Side-chain edits in a minibinder against a Nitrospirota winged helix-turn-helix protein

The target is a winged helix-turn-helix domain-containing protein from Nitrospirota, or possibly one domain of it: MSSLPLSFKKHGVVERHQVEGNDPSDRSFSRAILVSRTPQGYSAQVMYEALTVEGQTFTTIGAAVHSVVDKLRELGFRRLRTRPNFKGQRYLAEKETWVDYPDN

The starting binder has 76 residues: SPIEEEREEKRNQLEFLYDVREEREENRRELIRYYRSGKHGMSRAEFEKRLAAIERMLRRVERQIEKVRRELRALQ

Here is the predicted structure of the unmutated complex.
Amino acid sequence: MSSLPLSFKKHGVVERHQVEGNDPSDRSFSRAILVSRTPQGYSAQVMYEALTVEGQTFTTIGAAVHSVVDKLRELGFRRLRTRPNFKGQRYLAEKETWVDYPDN
Amino acid sequence: SPIEEEREEKRNQLEFLYDVREEREENRRELIRYYRSGKHGMSRAEFEKRLAAIERMLRRVERQIEKVRRELRALQ
Repeated sequence: MSSLPLSFKKHGVVERHQVEGNDPSDRSFSRAILVSRTPQGYSAQVMYEALTVEGQTFTTIGAAVHSVVDKLRELGFRRLRTRPNFKGQRYLAEKETWVDYPDN
Repeated sequence: SPIEEEREEKRNQLEFLYDVREEREENRRELIRYYRSGKHGMSRAEFEKRLAAIERMLRRVERQIEKVRRELRALQ
């Protein structure tokens, strides 16, 4: 069931983050990480092609986003960075600071 | 009211599902664009396999959207 996010039921997207980097074939990519509120906290997911990568649930949005990035690294994605992206509710044209994630 | 709370939850669920659909549609468009660009080592068979997988996920999300829309209509 890893390809079906459990958050489809009773959850809404509360925040979006952009993730950029290189996929396992060294192709650059840019995708939205969708953050949802659940009764247990925040969970995040990203979809790339048919792949759905969902992190664990955490009490903070930052930890939920980090968890997704960690799973992407485990799958061979590299040079990853994220930033908040408010496209879904209100787009704010302002400079956002990227968070870089080491390739360790 | 409990009914209005449930309707609000269904509307939030639909908004989430629309976001998922948008992301799957973007993934489909980008795969097609990448294949057509000729900047790849992807065979036609591999492209068709990857595209079919994305389209299966799109059909799944469309079914979920329709299910939630029906549930929301039943809460009048």

The site consists of target strands and adjoining loops. Binder helix 1 covers nonpolar target residues V13, L34 and M47 and forms hydrogen bonds and salt bridges around them, while helix 2 meets the target loop at E49 and A50. All structures and outcomes here are computed, with designs ranked by scoring predicted complexes rather than by experiment. Each design is made from, and compared with, the best so far, called the template.

Design 1 changes N to W at position 27 and A to V at position 53, and ranks far worse. Binder N27, on helix 1, hydrogen-bonds to target R31 and to the backbone of target M47 and E49, whereas binder A53 only grazes target A50. The variant has no reliable placement. Tryptophan probably cannot reproduce the small amide's bonds, although the two edits are not separated.

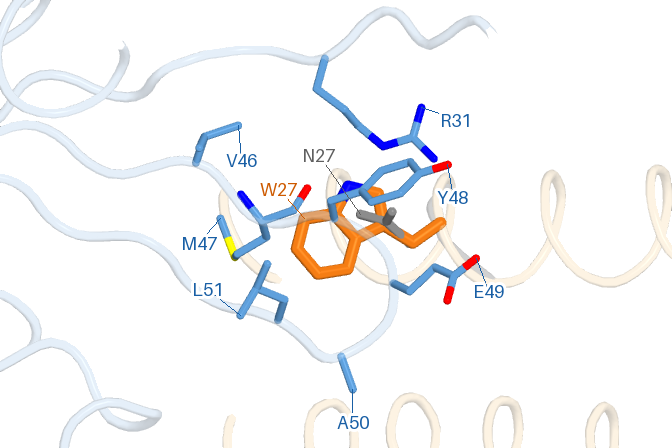
N to W at position 27, overlaid on the template pose near target R31, M47 and E49, with the old side chain gray, the new one orange and target residues blue. These views use one predicted model apiece and draw its polar contacts as dashes; the text counts only contacts that most of the models share.

Design 2 combines N to H at position 27, Y to L at position 34 and R to E at position 60, and is inferior by the score. In the template, Y34 rests against target R27, and R60 has no stable partner on the target. The new complex is uncertain, so disruption at positions 27 and 34 is only a plausible cause.

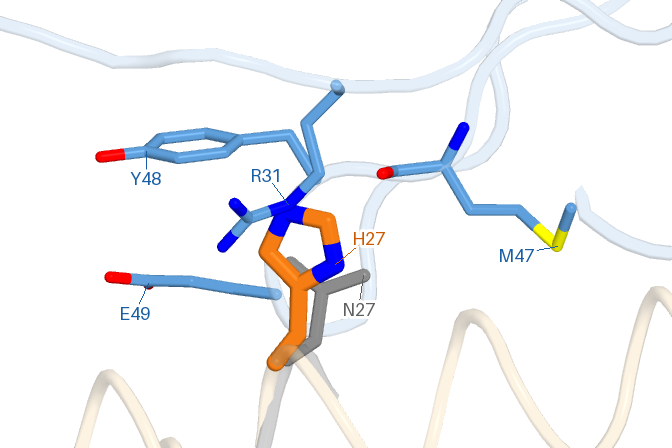
N to H at position 27, overlaid on the template pose beside target R31, M47, Y48 and E49.

With D to H at position 19, N to E at position 27 and R to E at position 60, design 3 ranks far worse. Binder D19 originally forms a salt bridge with target R16, and the new contacts cannot be assigned with confidence. Glutamate at 27 lacks asparagine's side-chain hydrogen-bond donor and would bring negative charge near target E49, which may contribute.

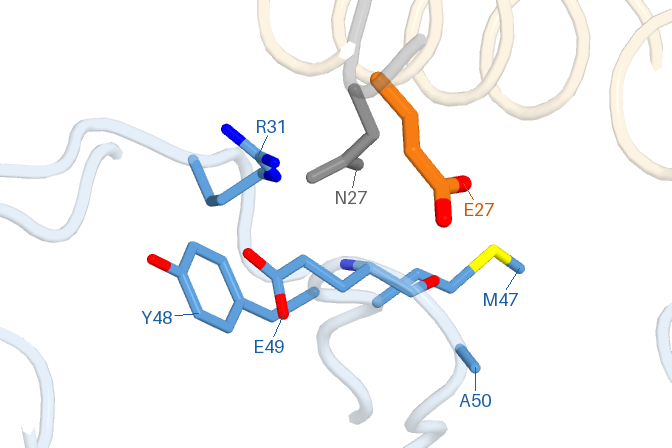
N to E at position 27, with target R31 and M47 through A50.

Design 4 makes one edit, Q to W at position 13, and is predicted to weaken binding greatly. This helix 1 glutamine only brushes target F8, K9 and H11, and the variant yields no dependable pose. Such light contacts do not explain the loss, though a bulky ring may not fit there.

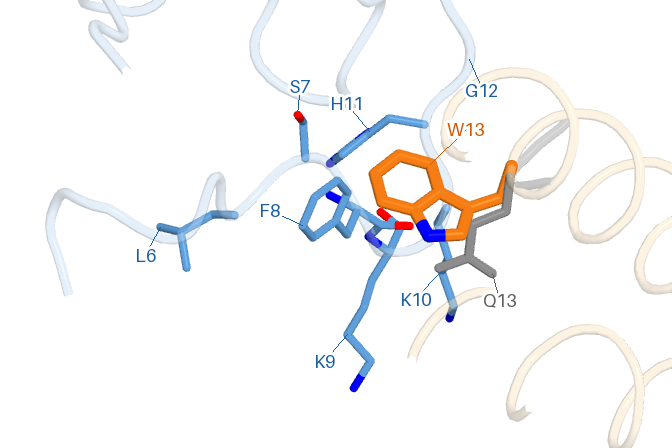
Q to W at position 13, overlaid on the template pose along target L6 through G12.

Design 5 carries V to L at position 20, E to L at position 23 and N to V at position 27, and is far inferior by the score. Binder V20 and E23 originally lie against target M47, with E23 also reaching target L34. The variant's placement is unresolved. Valine cannot make the side-chain hydrogen bonds of binder N27, and the leucines may also disturb the fit.

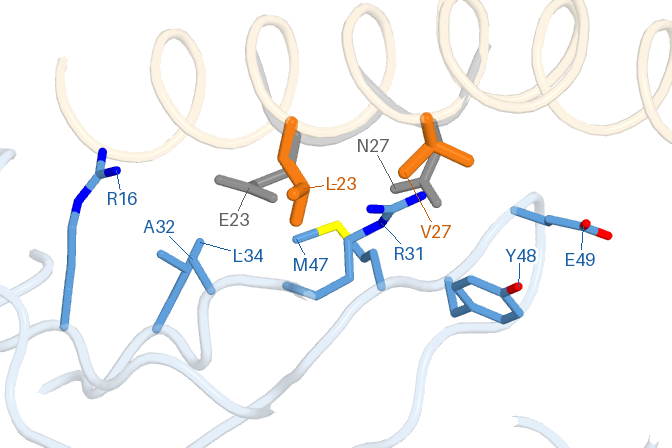
E to L at position 23 and N to V at position 27, overlaid on the template pose near target R31, L34, M47 and E49.

In design 6, E to F at position 23 and Y to D at position 34 together rank far worse. No trustworthy complex emerges. Phenylalanine may crowd target L34 and M47, while aspartate gives up the ring that lies against target R27; either could account for the result.

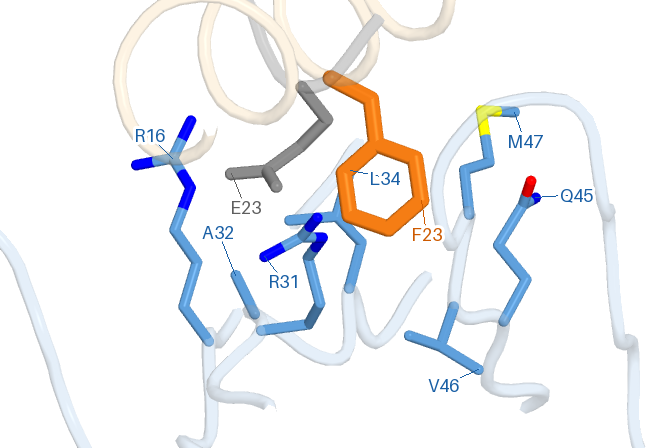
E to F at position 23, with target R16, L34, Q45 and M47.

Design 7 pairs D to R at position 19 with R to F at position 24, and is predicted to weaken binding sharply. Binder R24 normally contacts target M47 and hydrogen-bonds to target T52 and the E49 backbone. Phenylalanine cannot supply those bonds, and arginine at 19 would face the like charge of target R16. Both explanations are tentative, since the binder is not reliably placed.

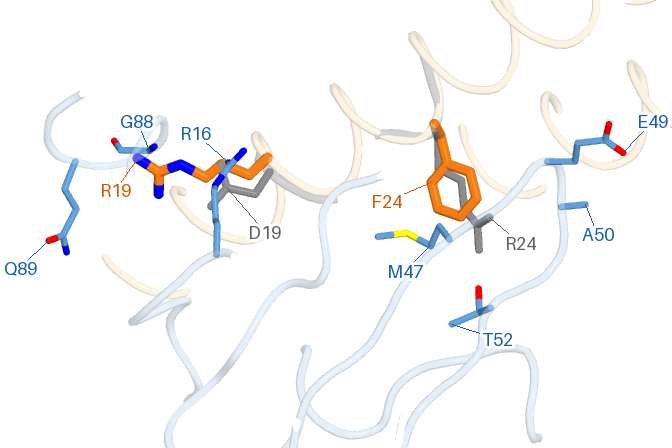
R to F at position 24 and D to R at position 19, overlaid on the template pose near target R16, M47, E49 and T52.

Design 8 changes E to D at position 30 and R to K at position 60, and ranks better. Binder D30 keeps the glutamate's salt bridge to target R31 and also packs against that residue. Position 60 makes no lasting target contact in either form, so the shorter acid is the likelier cause, though it is not isolated. Both edits enter the template.

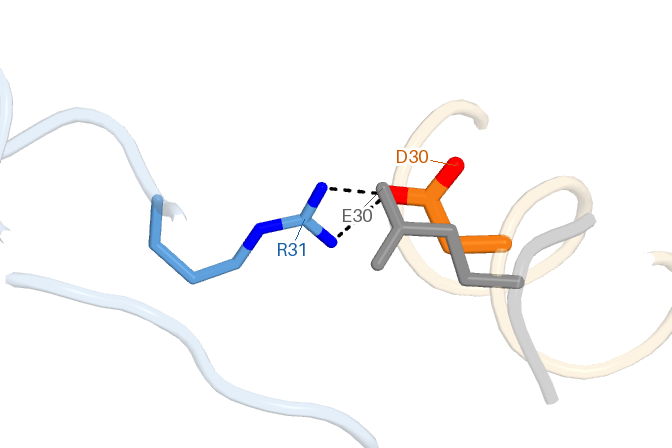
E to D at position 30, beside target R31.

Design 9, F to L at position 16 alone, is inferior by the score. The helix 1 phenylalanine sits against target V13, whereas leucine only skims target V13, S36 and Q45. Binder R24 also loses its hydrogen bond to the target E49 backbone. In this template, the smaller side chain appears to fill the space less well.

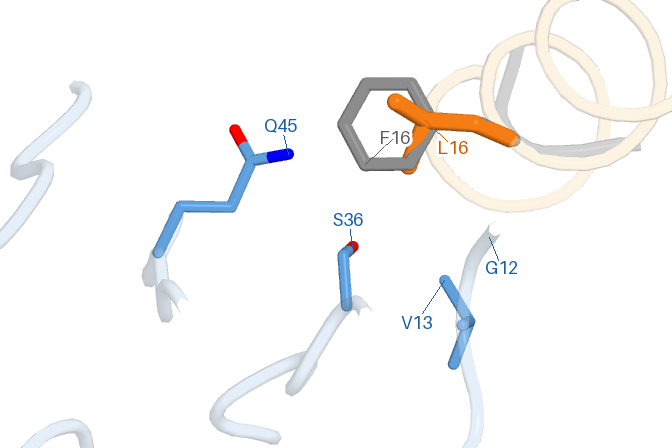
F to L at position 16, with target G12, V13, S36 and Q45.

Design 10 introduces D to H at position 19 and is predicted to strengthen binding. Histidine gives up the salt bridge to target R16 but covers target L34 as well as V13. Binder R24 also gains contact with target A50 and hydrogen bonds to the backbone of target A50 and L51. These gains apparently outweigh the lost charge pair, and they suggest that design 3 suffers from its other edits. H19 is carried forward.

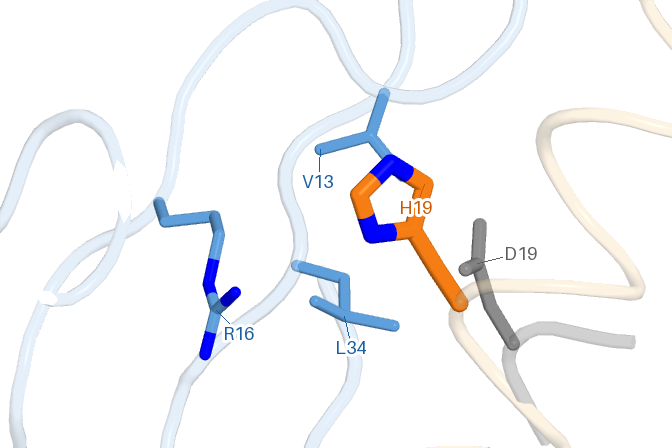
D to H at position 19, with target V13, R16 and L34.

Design 11 combines I to V at position 3, F to L at position 16 and E to Y at position 26, and is superior by the score. Binder Y26 lies against target R31, where glutamate had no persistent contact, and position 3 stays out of the interface. The pose shifts, and binder L16 meets target V13, whereas F16 in this template meets target Q45. Binder E23 loses a salt bridge to target R16, and binder R50 is no longer near the like charge of target R27. Aromatic rings pack well against arginine, and leucine alone ranks worse in design 9, so Y26 is a plausible but unproven source of the gain. All three edits join the template.

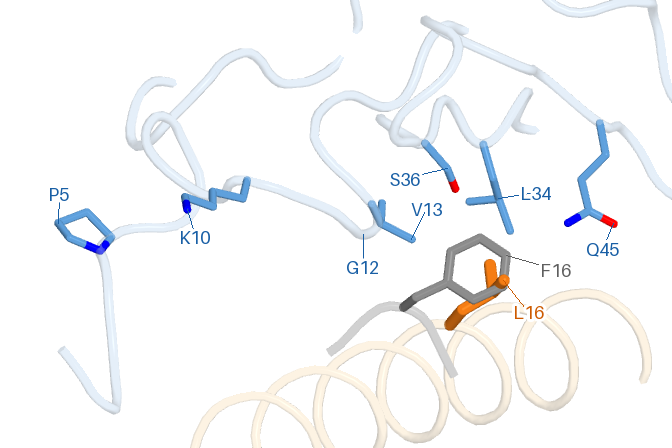
F to L at position 16, with target V13, L34, S36 and Q45.

Design 12 applies L to F at position 16 and D to E at position 30, and ranks worse. Phenylalanine contacts target H11 and Q45 in place of V13. Binder D30 forms salt bridges with both target R27 and R31 in the template, but E30 merely rests against the latter. Binder R24 also loses its bond to the target L51 backbone. New contacts from binder E23 to target R16 and L34 evidently do not compensate.

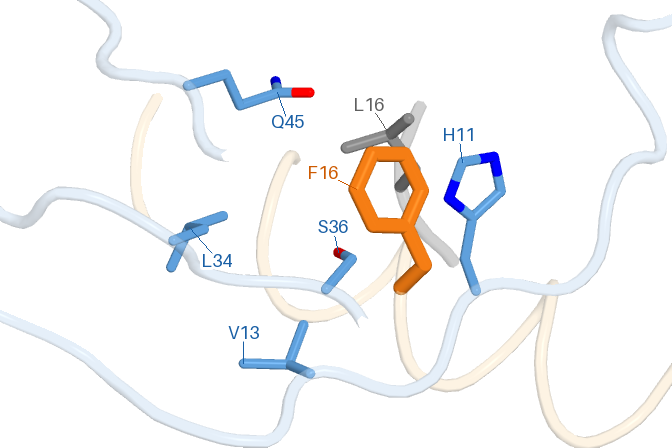
L to F at position 16, with target H11, V13 and Q45.

Design 13 edits helix 2, with R to V at position 50 and M to I at position 57, and is far inferior by the score. Valine still touches target E49 but loses the salt bridge, while isoleucine keeps methionine's contact with target A50. The binder shifts, its N27 stops packing against target R31, and its E23 regains a salt bridge to target R16. The missing charge pair at position 50 is a likely contributor.

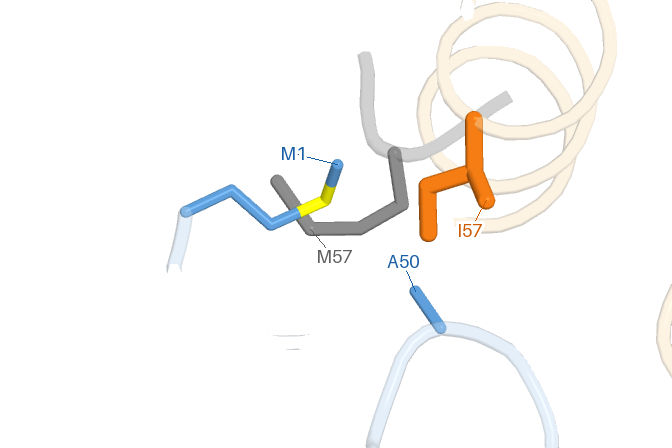
M to I at position 57, with target M1 and A50.

In design 14, R to D at position 50 is predicted to weaken binding greatly. An acid replaces the salt-bridge partner of target E49, and no convincing pose results. Lost attraction and added repulsion probably both count, consistent with a preference for positive charge here.

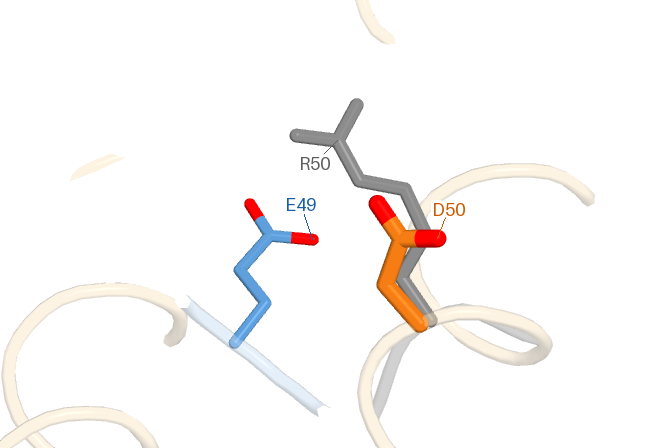
R to D at position 50, overlaid on the template pose beside target E49.

Design 15 changes H to N at position 19 and E to S at position 23, and ranks worse. Asparagine retains contact with target V13 and L34 and adds a hydrogen bond to target R16, while serine still touches target M47. These local contacts do not explain the decline, although binder N27 does lose its packing against target R31.

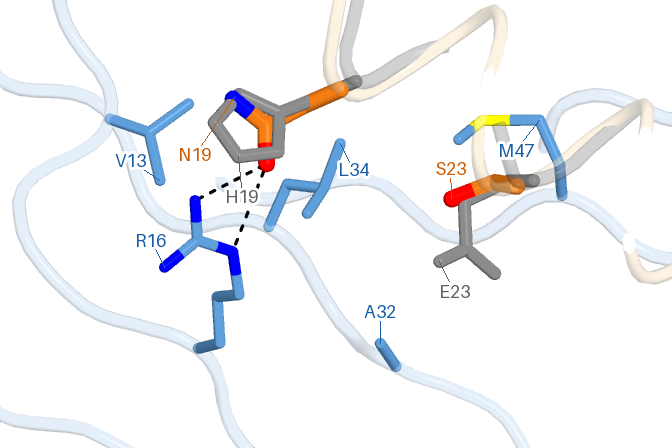
H to N at position 19 and E to S at position 23, with target V13, R16, L34 and M47.

With R to L at position 24 and N to Q at position 27, design 16 is far inferior by the score. Both original side chains hydrogen-bond to the target backbone, and the variant cannot be positioned with confidence. Leucine has no polar group, and glutamine's extra carbon may put its amide out of register.

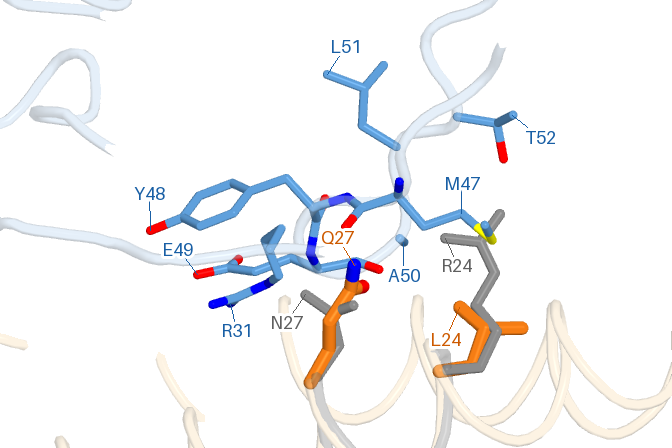
N to Q at position 27 and R to L at position 24, overlaid on the template pose near target R31 and M47 through T52.

Design 17 pairs E to Q at position 23 with N to H at position 27, and ranks far worse. Binder E23 contacts target M47 in the template, and the variant's contacts are uncertain. As in design 2, histidine may be unable to match asparagine's bonds to target R31 and the nearby backbone.

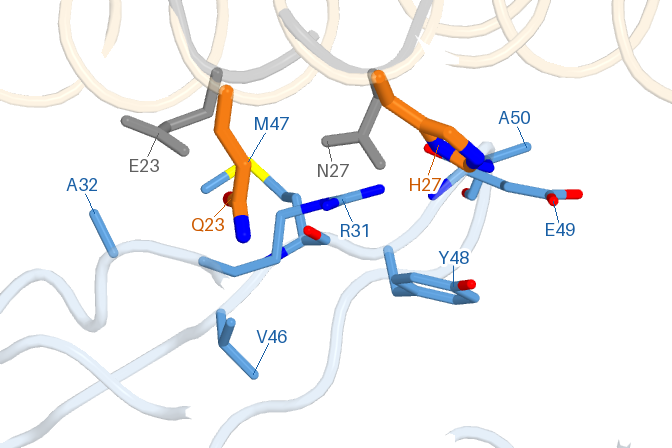
N to H at position 27 and E to Q at position 23, overlaid on the template pose near target R31, M47 and E49.

The best design overall is design 11, which ranks far better than the start and has a confidently predicted interface. It carries the new residues V3, L16, H19, Y26, D30 and K60: SPVEEEREEKRNQLELLYHVREEREYNRRDLIRYYRSGKHGMSRAEFEKRLAAIERMLRKVERQIEKVRRELRALQ

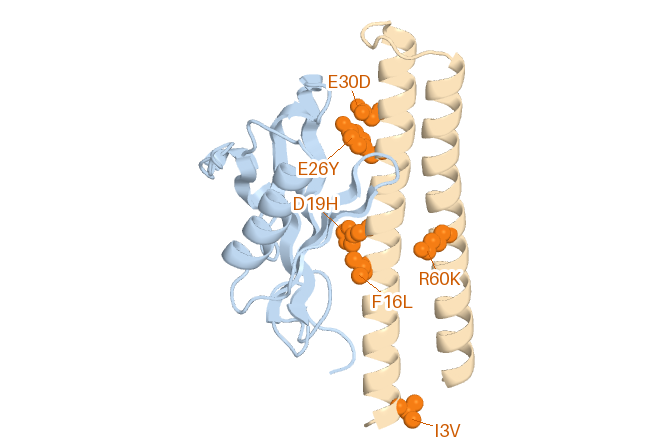
The final complex, with the target pale blue, the binder pale orange and side chains that differ from the start as orange spheres.

The predictions favor a polar center on binder helix 1. There, N27 bonds to target R31 and the backbone of target M47 and E49, and binder R24 bonds to target T52 and the backbone of target E49 and L51. Every design replacing either ranks worse, though always alongside other edits. Around target R27 and R31, the favored combination is a short acid at binder position 30 flanked by tyrosines at 26 and 34. Helix 2 is best served by a positive residue at 50 facing target E49, with nonpolar binder I54 and M57 against the same loop.

Over target V13 and L34, the predictions prefer histidine to aspartate at binder position 19, while binder V20 and E23 cover target M47. At binder position 16, contact with target V13 seems to matter more than the choice of leucine or phenylalanine. They argue against tryptophan at 13, an acid at 50, and trading the hydrogen-bonding side chains at 24 and 27 for hydrophobic or similar polar ones.